Side-chain swaps in a nanobody directed at a minor tail protein

An asparagine on one strand of the target, a minor tail protein, stood out in the modelled site because both CDR1 and CDR2 of the nanobody binder converged on it. All structures and binding outcomes described here were computed predictions, and none was measured.

Target sequence: MPFTNASREAGALAIAALGNFISLHTGDPGTTGANEATGGAPAYARKQTTWAGGAADGSVPGSQVTFDVPAGTYTHMGIWSAATGGTFLGGFALSSSTGALPGQQNVSLTPAIAIN

Starting nanobody, numbered sequentially along the chain: EVQLLESGGGEVQPGGSLRLSCAASGFTFSGYAMSWYRQAPGKQREWVSTITNSGGTSYAESVKGRFTISRDNAKNTLYLQMSSLRAEDTAVYYCATREITLPVFIPSKIYDYWGQGTLVTVKP

This is the structural model for those sequences.
């Protein structure tokens, strides 16, 4: 029994209200936010998105964020309540990984929250 | 249309120096990481250096301490200062930018854009 688009949208908006800090991960963050990027010069930091309401389609898109990250392969995103520490709210696999980045690189990410 | 135009290549004695330039147009230069790659005859193109939109730099081990990447966002120009050049640095040097945009639920865009290259020859 599926929820309606309006109901799923309301759920996604409720999650969006809990935090808007986006993280980048080298592996599955699980339920704790594991495998978050670290290091680099400039140092990796979470980026703040702006969640936008839209069509009631069960998805809440966020504004694009751009990371500055060290060499590595980035595969997942996460959502947090704060720029540092805070509560891990959930993670999603990216549509595709970055592939192996040979050195410090910019990676842009357009996040979304979706309730199925 | 993205365009990347390299210049500054030439012949140099071992231990010498060259400065490469890359004029960029067709995109917001200051918003993107810019890279140098090189390709010697019969070899795969190899990464040399990257400078990010915020000025973070990284280098291949083979060039660390000898090459310096820089950018001038007001002039939309990327530079590579090469010093202590060696015969193994002989290659065509390419300016590149990589657009990496990773949305969650739609196809990602990972595009590489390349210049035509400039030849650097370090004499034996």

That asparagine, target N106, met binder A33, T52 and N53. Binder CDR2 also hydrogen-bonded to target D68 and Q104, while framework W47 lay against target P102 and G103. CDR3 paired its backbone with target S108 and covered hydrophobic target residues including M77, F92, L94 and V107. Each round modified the incumbent, the best design up to that point.

Round 1 made the CDR3 swap F105Y, where phenylalanine had touched target F92, A112 and A114. The predicted effect on binding was negligible, and the incumbent stayed. Tyrosine kept both alanine contacts but lost F92, suggesting that this particular contact was dispensable.

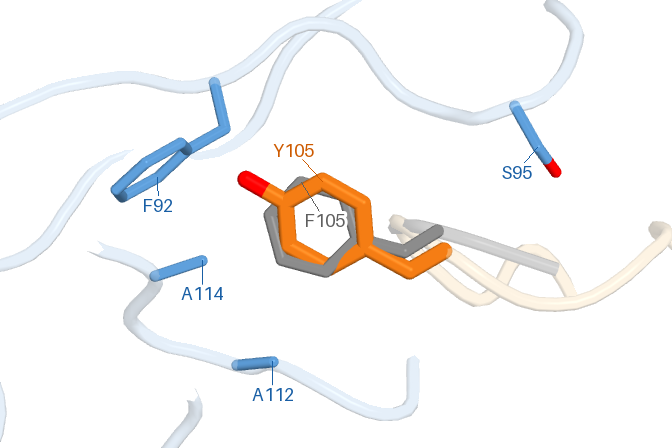
F105Y beside target F92, A112 and A114, with the old side chain gray, the new one orange and target residues blue. In every panel, a dashed line is a polar contact in that particular model; the discussion ignores those that don't recur across predictions.

Round 2 tested I100T+I106G in CDR3. I100 had rested against target Q105 and V107 and paired with the S108 backbone, while the I106 backbone had bonded to target S95. The pair improved predicted binding and became the incumbent. Both new residues only grazed the target, but binder L102 gained a backbone bond to target T110 while losing contact with V107. Glycine may have let the loop settle differently, although this round could not separate the swaps.

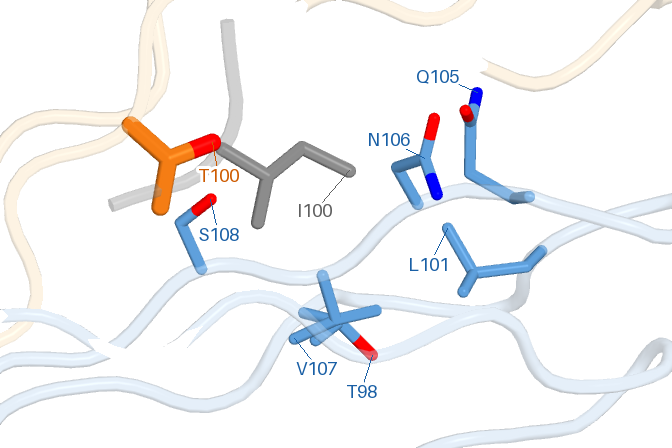
I100T beside target Q105, V107 and S108.

Round 3 introduced P103F, where proline had made backbone bonds to target S95. The prediction was an improvement on the incumbent, and the swap was carried forward. Phenylalanine kept those bonds and touched target T110, while binder T100 paired with target S108 and L102 regained target V107. Removing proline's constraint plausibly helped CDR3 align with the strand.

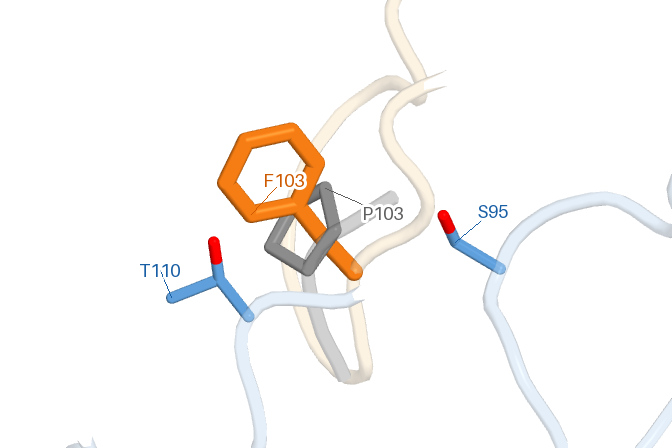
P103F beside target S95 and T110.

Round 4 combined R98M+L102R in CDR3. R98 had grazed target T98 and L101, whereas L102 had lain against target L94 and V107 and paired with S108 and T110. The result was a large predicted loss for binding, and the pair was dropped. The complex could not be placed reliably. A charge in a hydrophobic site was a plausible cause, but R98M may have contributed.

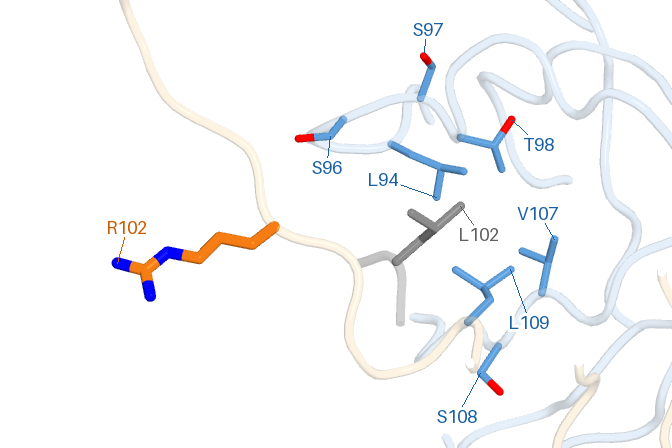
L102R, laid onto the incumbent's pose, beside target L94 and V107.

Round 5 tried S54N+G56L in CDR2, where S54 had bonded to target D68 and G56 had skimmed target A41 and P42. The pair greatly impaired modelled binding and was discarded. N54 bonded instead to the target A41 backbone, L56 found no stable partner, and binder A33 lost target N106. Added bulk may have displaced CDR2, though neither swap could be blamed alone.

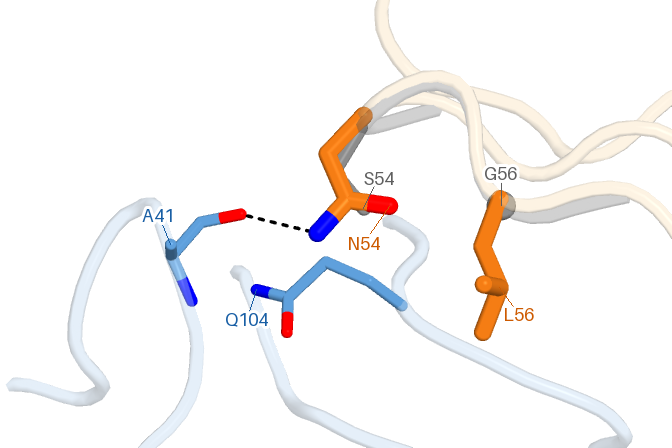
S54N+G56L near target A41 and Q104, with the old binder laid onto the new pose.

Round 6 made S58Q in CDR2. Serine had touched target G103 and Q104 and bonded to the Q104 backbone. The prediction was a large regression from the incumbent, which stayed. Glutamine made the same contacts, so these did not explain the loss.

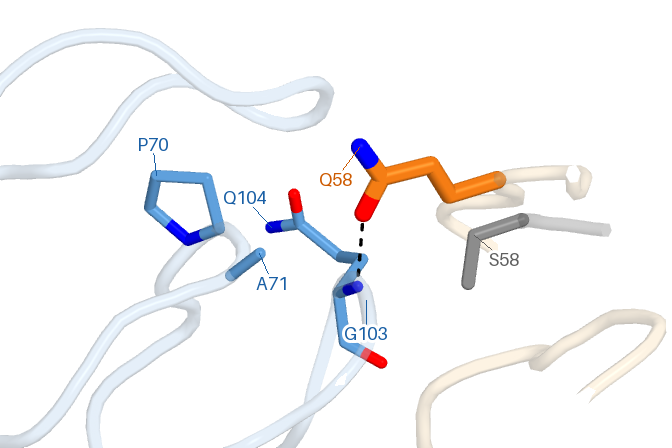
S58Q beside target G103 and Q104.

Round 7 tested L102Y, replacing the leucine that lay against target L94 and V107. Predicted binding was essentially unaffected, and leucine was kept. Tyrosine preserved the backbone pairing and touched target S97, T98 and V107. New hydrogen bonds from binder E99 and T101 perhaps offset those lost at A33 and S54.

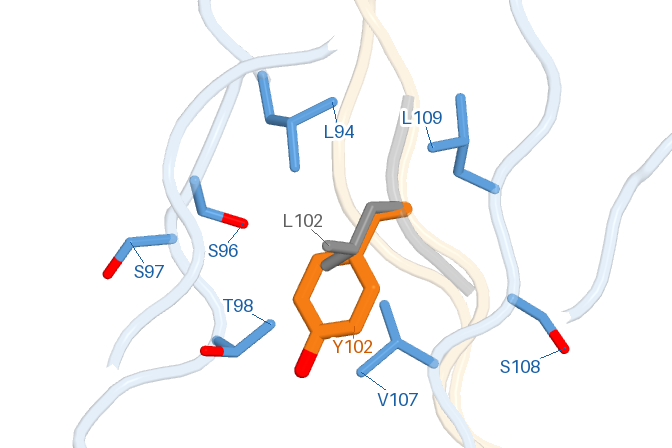
L102Y beside target L94, S97, T98 and V107.

Round 8 introduced A33Q in CDR1, where alanine had touched target N106 and bonded to it through its own backbone. The swap did not appreciably move modelled binding and was not adopted. Glutamine still touched N106 and bonded to that residue's backbone, apparently trading one interaction for a comparable one.

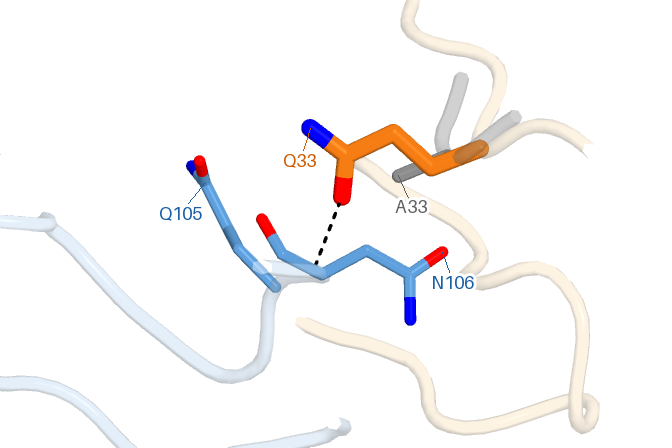
A33Q beside target Q105 and N106.

Round 9 tried S58R at the serine adjoining target G103 and Q104. The variant was predicted to fall far behind the incumbent and was rejected. The pose shifted, arginine touched only target P102, and binder A33 lost target N106. Together with S58Q, this suggested a poor tolerance for long side chains here.

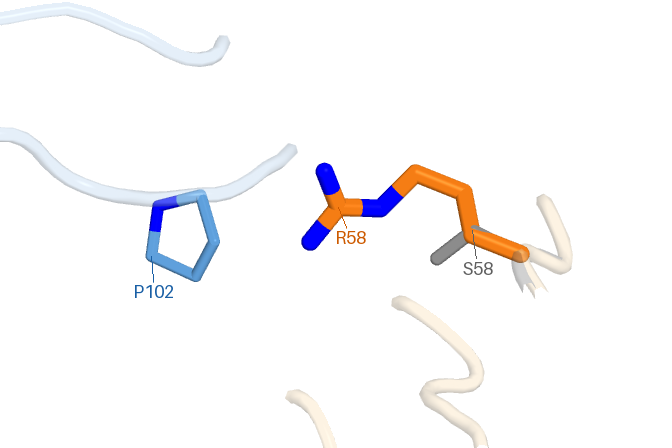
S58R beside target P102, with the old binder laid onto the new pose.

Round 10 made G56I, where glycine had lightly brushed target A41 and P42. This amounted to a large predicted loss, and glycine stayed. Isoleucine held no consistent target contact, CDR2 formed new hydrogen bonds, and binder A33 and W47 lost target N106 and P102, respectively. The loop probably needed glycine's small size or backbone freedom.

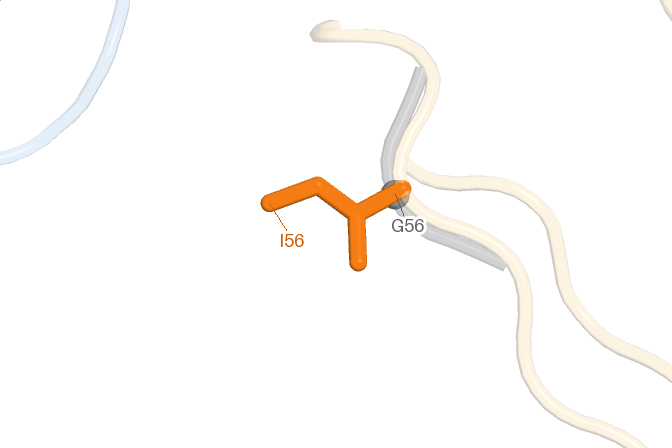
G56I, with the old binder laid onto the new pose and no target residue close enough to draw.

Round 11 tested T52S in CDR2. Threonine had bonded to target D68 and nestled against it and Q104, Q105 and N106. The swap left computed binding about level and was not kept. Serine lost the packing but retained the D68 bond, suggesting that the hydroxyl mattered more than the methyl group.

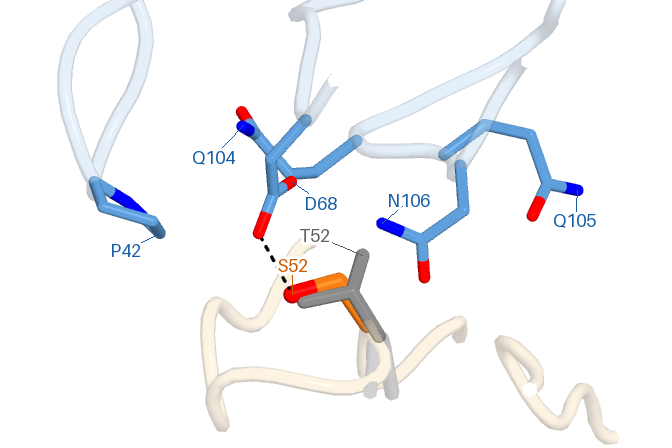
T52S beside target D68, Q104, Q105 and N106.

Round 12 introduced G56D at the glycine bordering target A41 and P42. The prediction was a steep regression, and the incumbent stood. No dependable binding arrangement emerged. Since charged and hydrophobic replacements both fared badly, the loss of glycine itself was the likely problem.

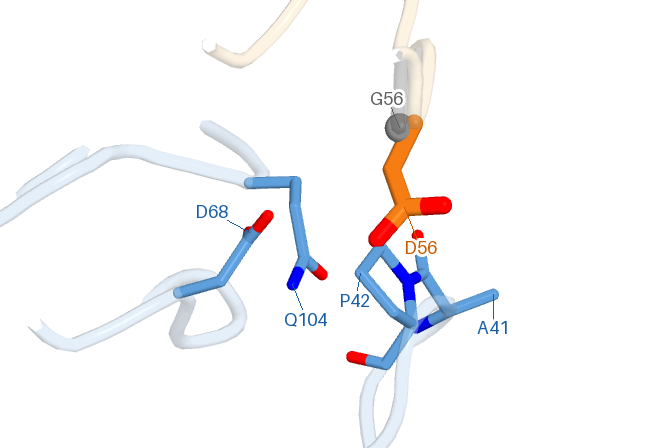
G56D, laid onto the incumbent's pose, near target A41, P42 and D68.

Round 13 tried T100S, where threonine had paired its backbone with target S108. The swap was about neutral for predicted binding and was set aside. Serine only skimmed S108, while binder T101 gained a bond to target Q64. Neither small polar side chain appeared to contribute much.

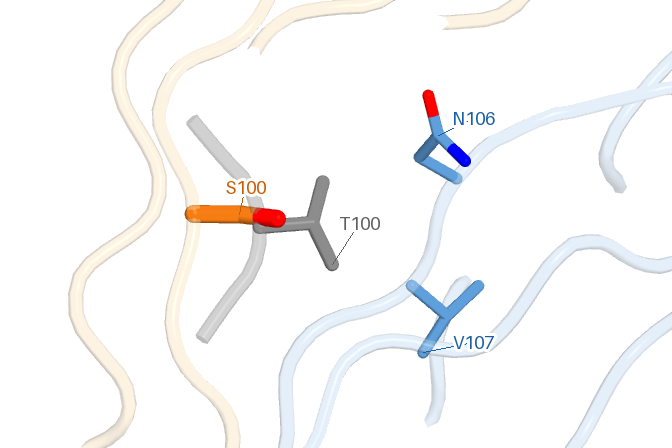
T100S beside target N106 and V107.

Round 14 combined N53Y+S58E. N53 had bonded to target N106 through both backbone and side chain, and S58 had engaged target G103 and Q104. The pair severely impaired predicted binding and was dropped. The model gave no trustworthy placement. Glutamate fitted the pattern of long residues faring badly at position 58, leaving the effect of N53Y unknown.

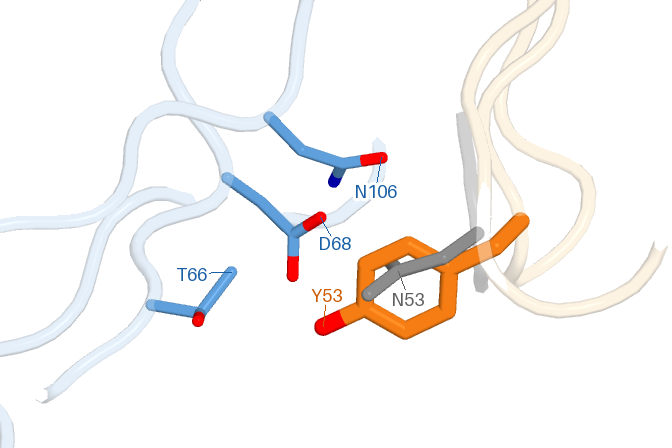
N53Y beside target T66, D68 and N106.

Round 15 made V104F in CDR3, where valine had sat against target M77, F92 and A112. Modelled binding fell far below the incumbent's, and valine was retained. Phenylalanine touched target F92, P111, A112 and A114 and gained a backbone bond to T110, but lost M77. Despite its wider reach, the ring may have been too large to sit where valine had.

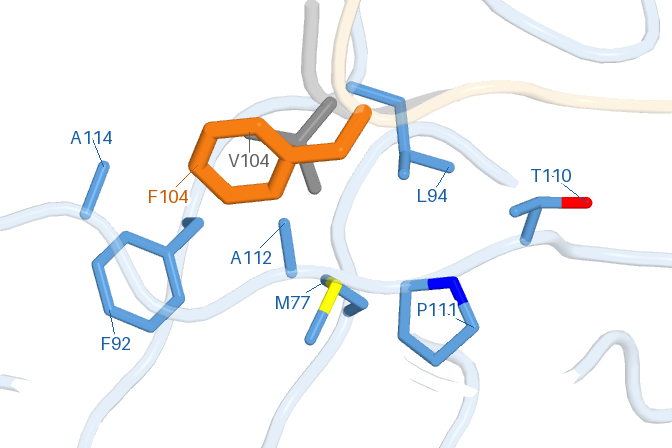
V104F beside target M77, F92, P111 and A112.

Round 16 tested F103T, replacing a residue that touched target T110 and made backbone bonds to S95. The swap made little predicted difference, and phenylalanine stayed. Threonine lost T110 but added a side-chain bond to S95. This supported the idea that removing proline had mattered more than adding a ring.

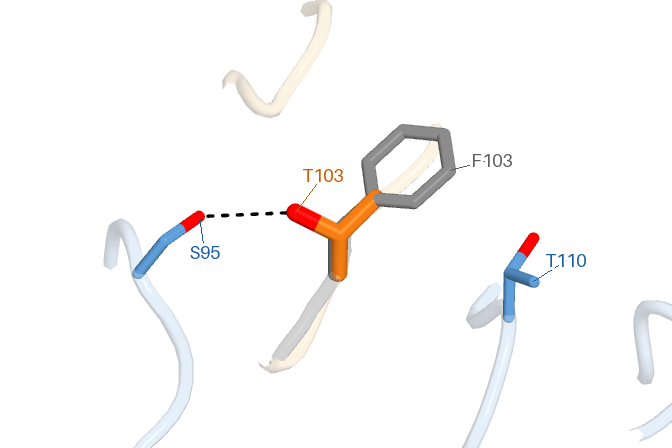
F103T beside target S95 and T110.

Round 17 introduced T100I, where threonine had offered only a backbone bond to target S108. This return to the starting residue improved predicted binding and gave a new incumbent. Isoleucine kept the bond and restored contact with target Q105 and V107, probably benefiting from its larger nonpolar surface. By inference, the gain in round 2 came from I106G, although that swap was never tested alone.

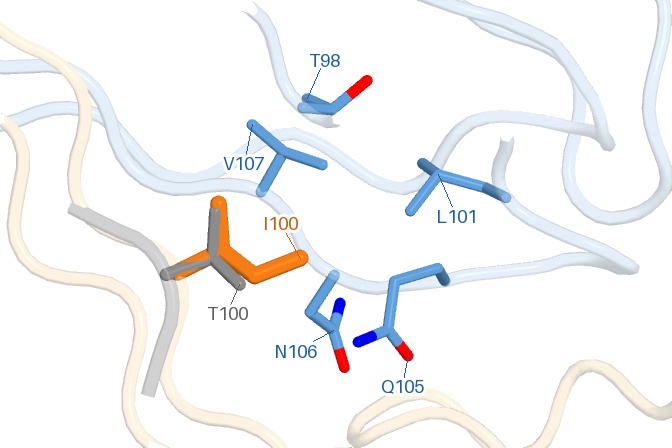
T100I beside target Q105 and V107.

Round 18 tried F103Y at the phenylalanine contacting target S95 and T110. The prediction showed no appreciable change from the incumbent, which was kept. Tyrosine reproduced the same contacts, and its hydroxyl apparently added nothing.

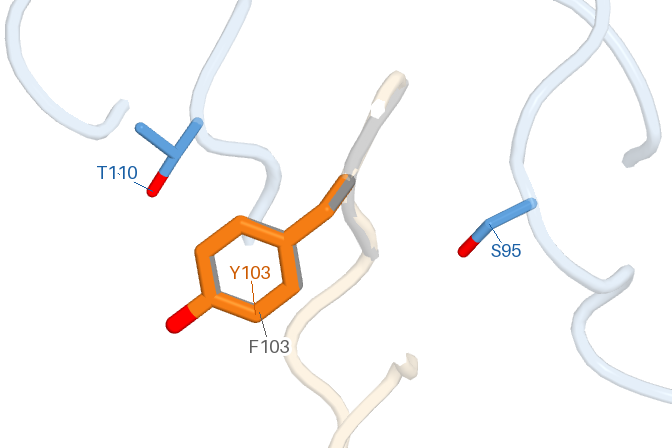
F103Y beside target S95 and T110.

The best design overall was that of round 17, which differed from the start by P103F+I106G. It was predicted to bind far better than the starting nanobody, and its interface was modelled with confidence.

Final sequence: EVQLLESGGGEVQPGGSLRLSCAASGFTFSGYAMSWYRQAPGKQREWVSTITNSGGTSYAESVKGRFTISRDNAKNTLYLQMSSLRAEDTAVYYCATREITLFVFGPSKIYDYWGQGTLVTVKP

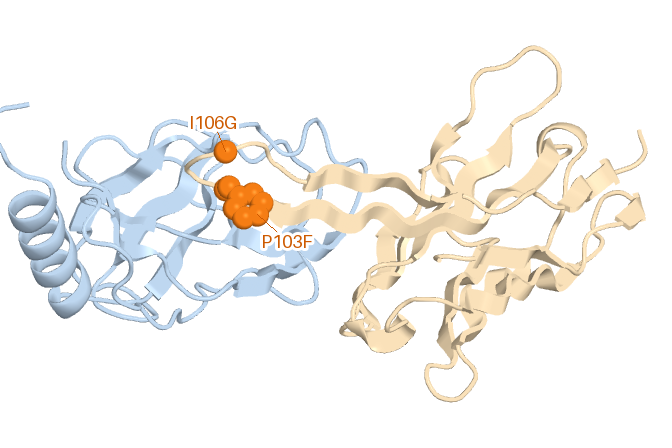
The final complex, with the target pale blue, the binder pale orange and the side chains that differ from the start as orange spheres.

Overall, the predictions favored a CDR3 whose backbone bonded to target S108 and T110 through binder positions 100 and 102, and to target S95 through 103 and 106. They preferred isoleucine at 100, accepted leucine or tyrosine at 102, and accepted phenylalanine, tyrosine or threonine in place of proline at 103, with glycine probably helpful at 106. Compact valine at 104 suited the patch around target M77 and F92, and either phenylalanine or tyrosine served at 105.

Around target D68, Q104 and N106, the favored designs kept a small hydroxyl-bearing residue at binder position 52, glycine at 56 and serine at 58. They also retained binder N53 and S54, which were never varied alone. The predictions argued against replacing G56, lengthening the side chain at 58, placing a bulky ring at 104 and, less certainly, introducing a charge at 102.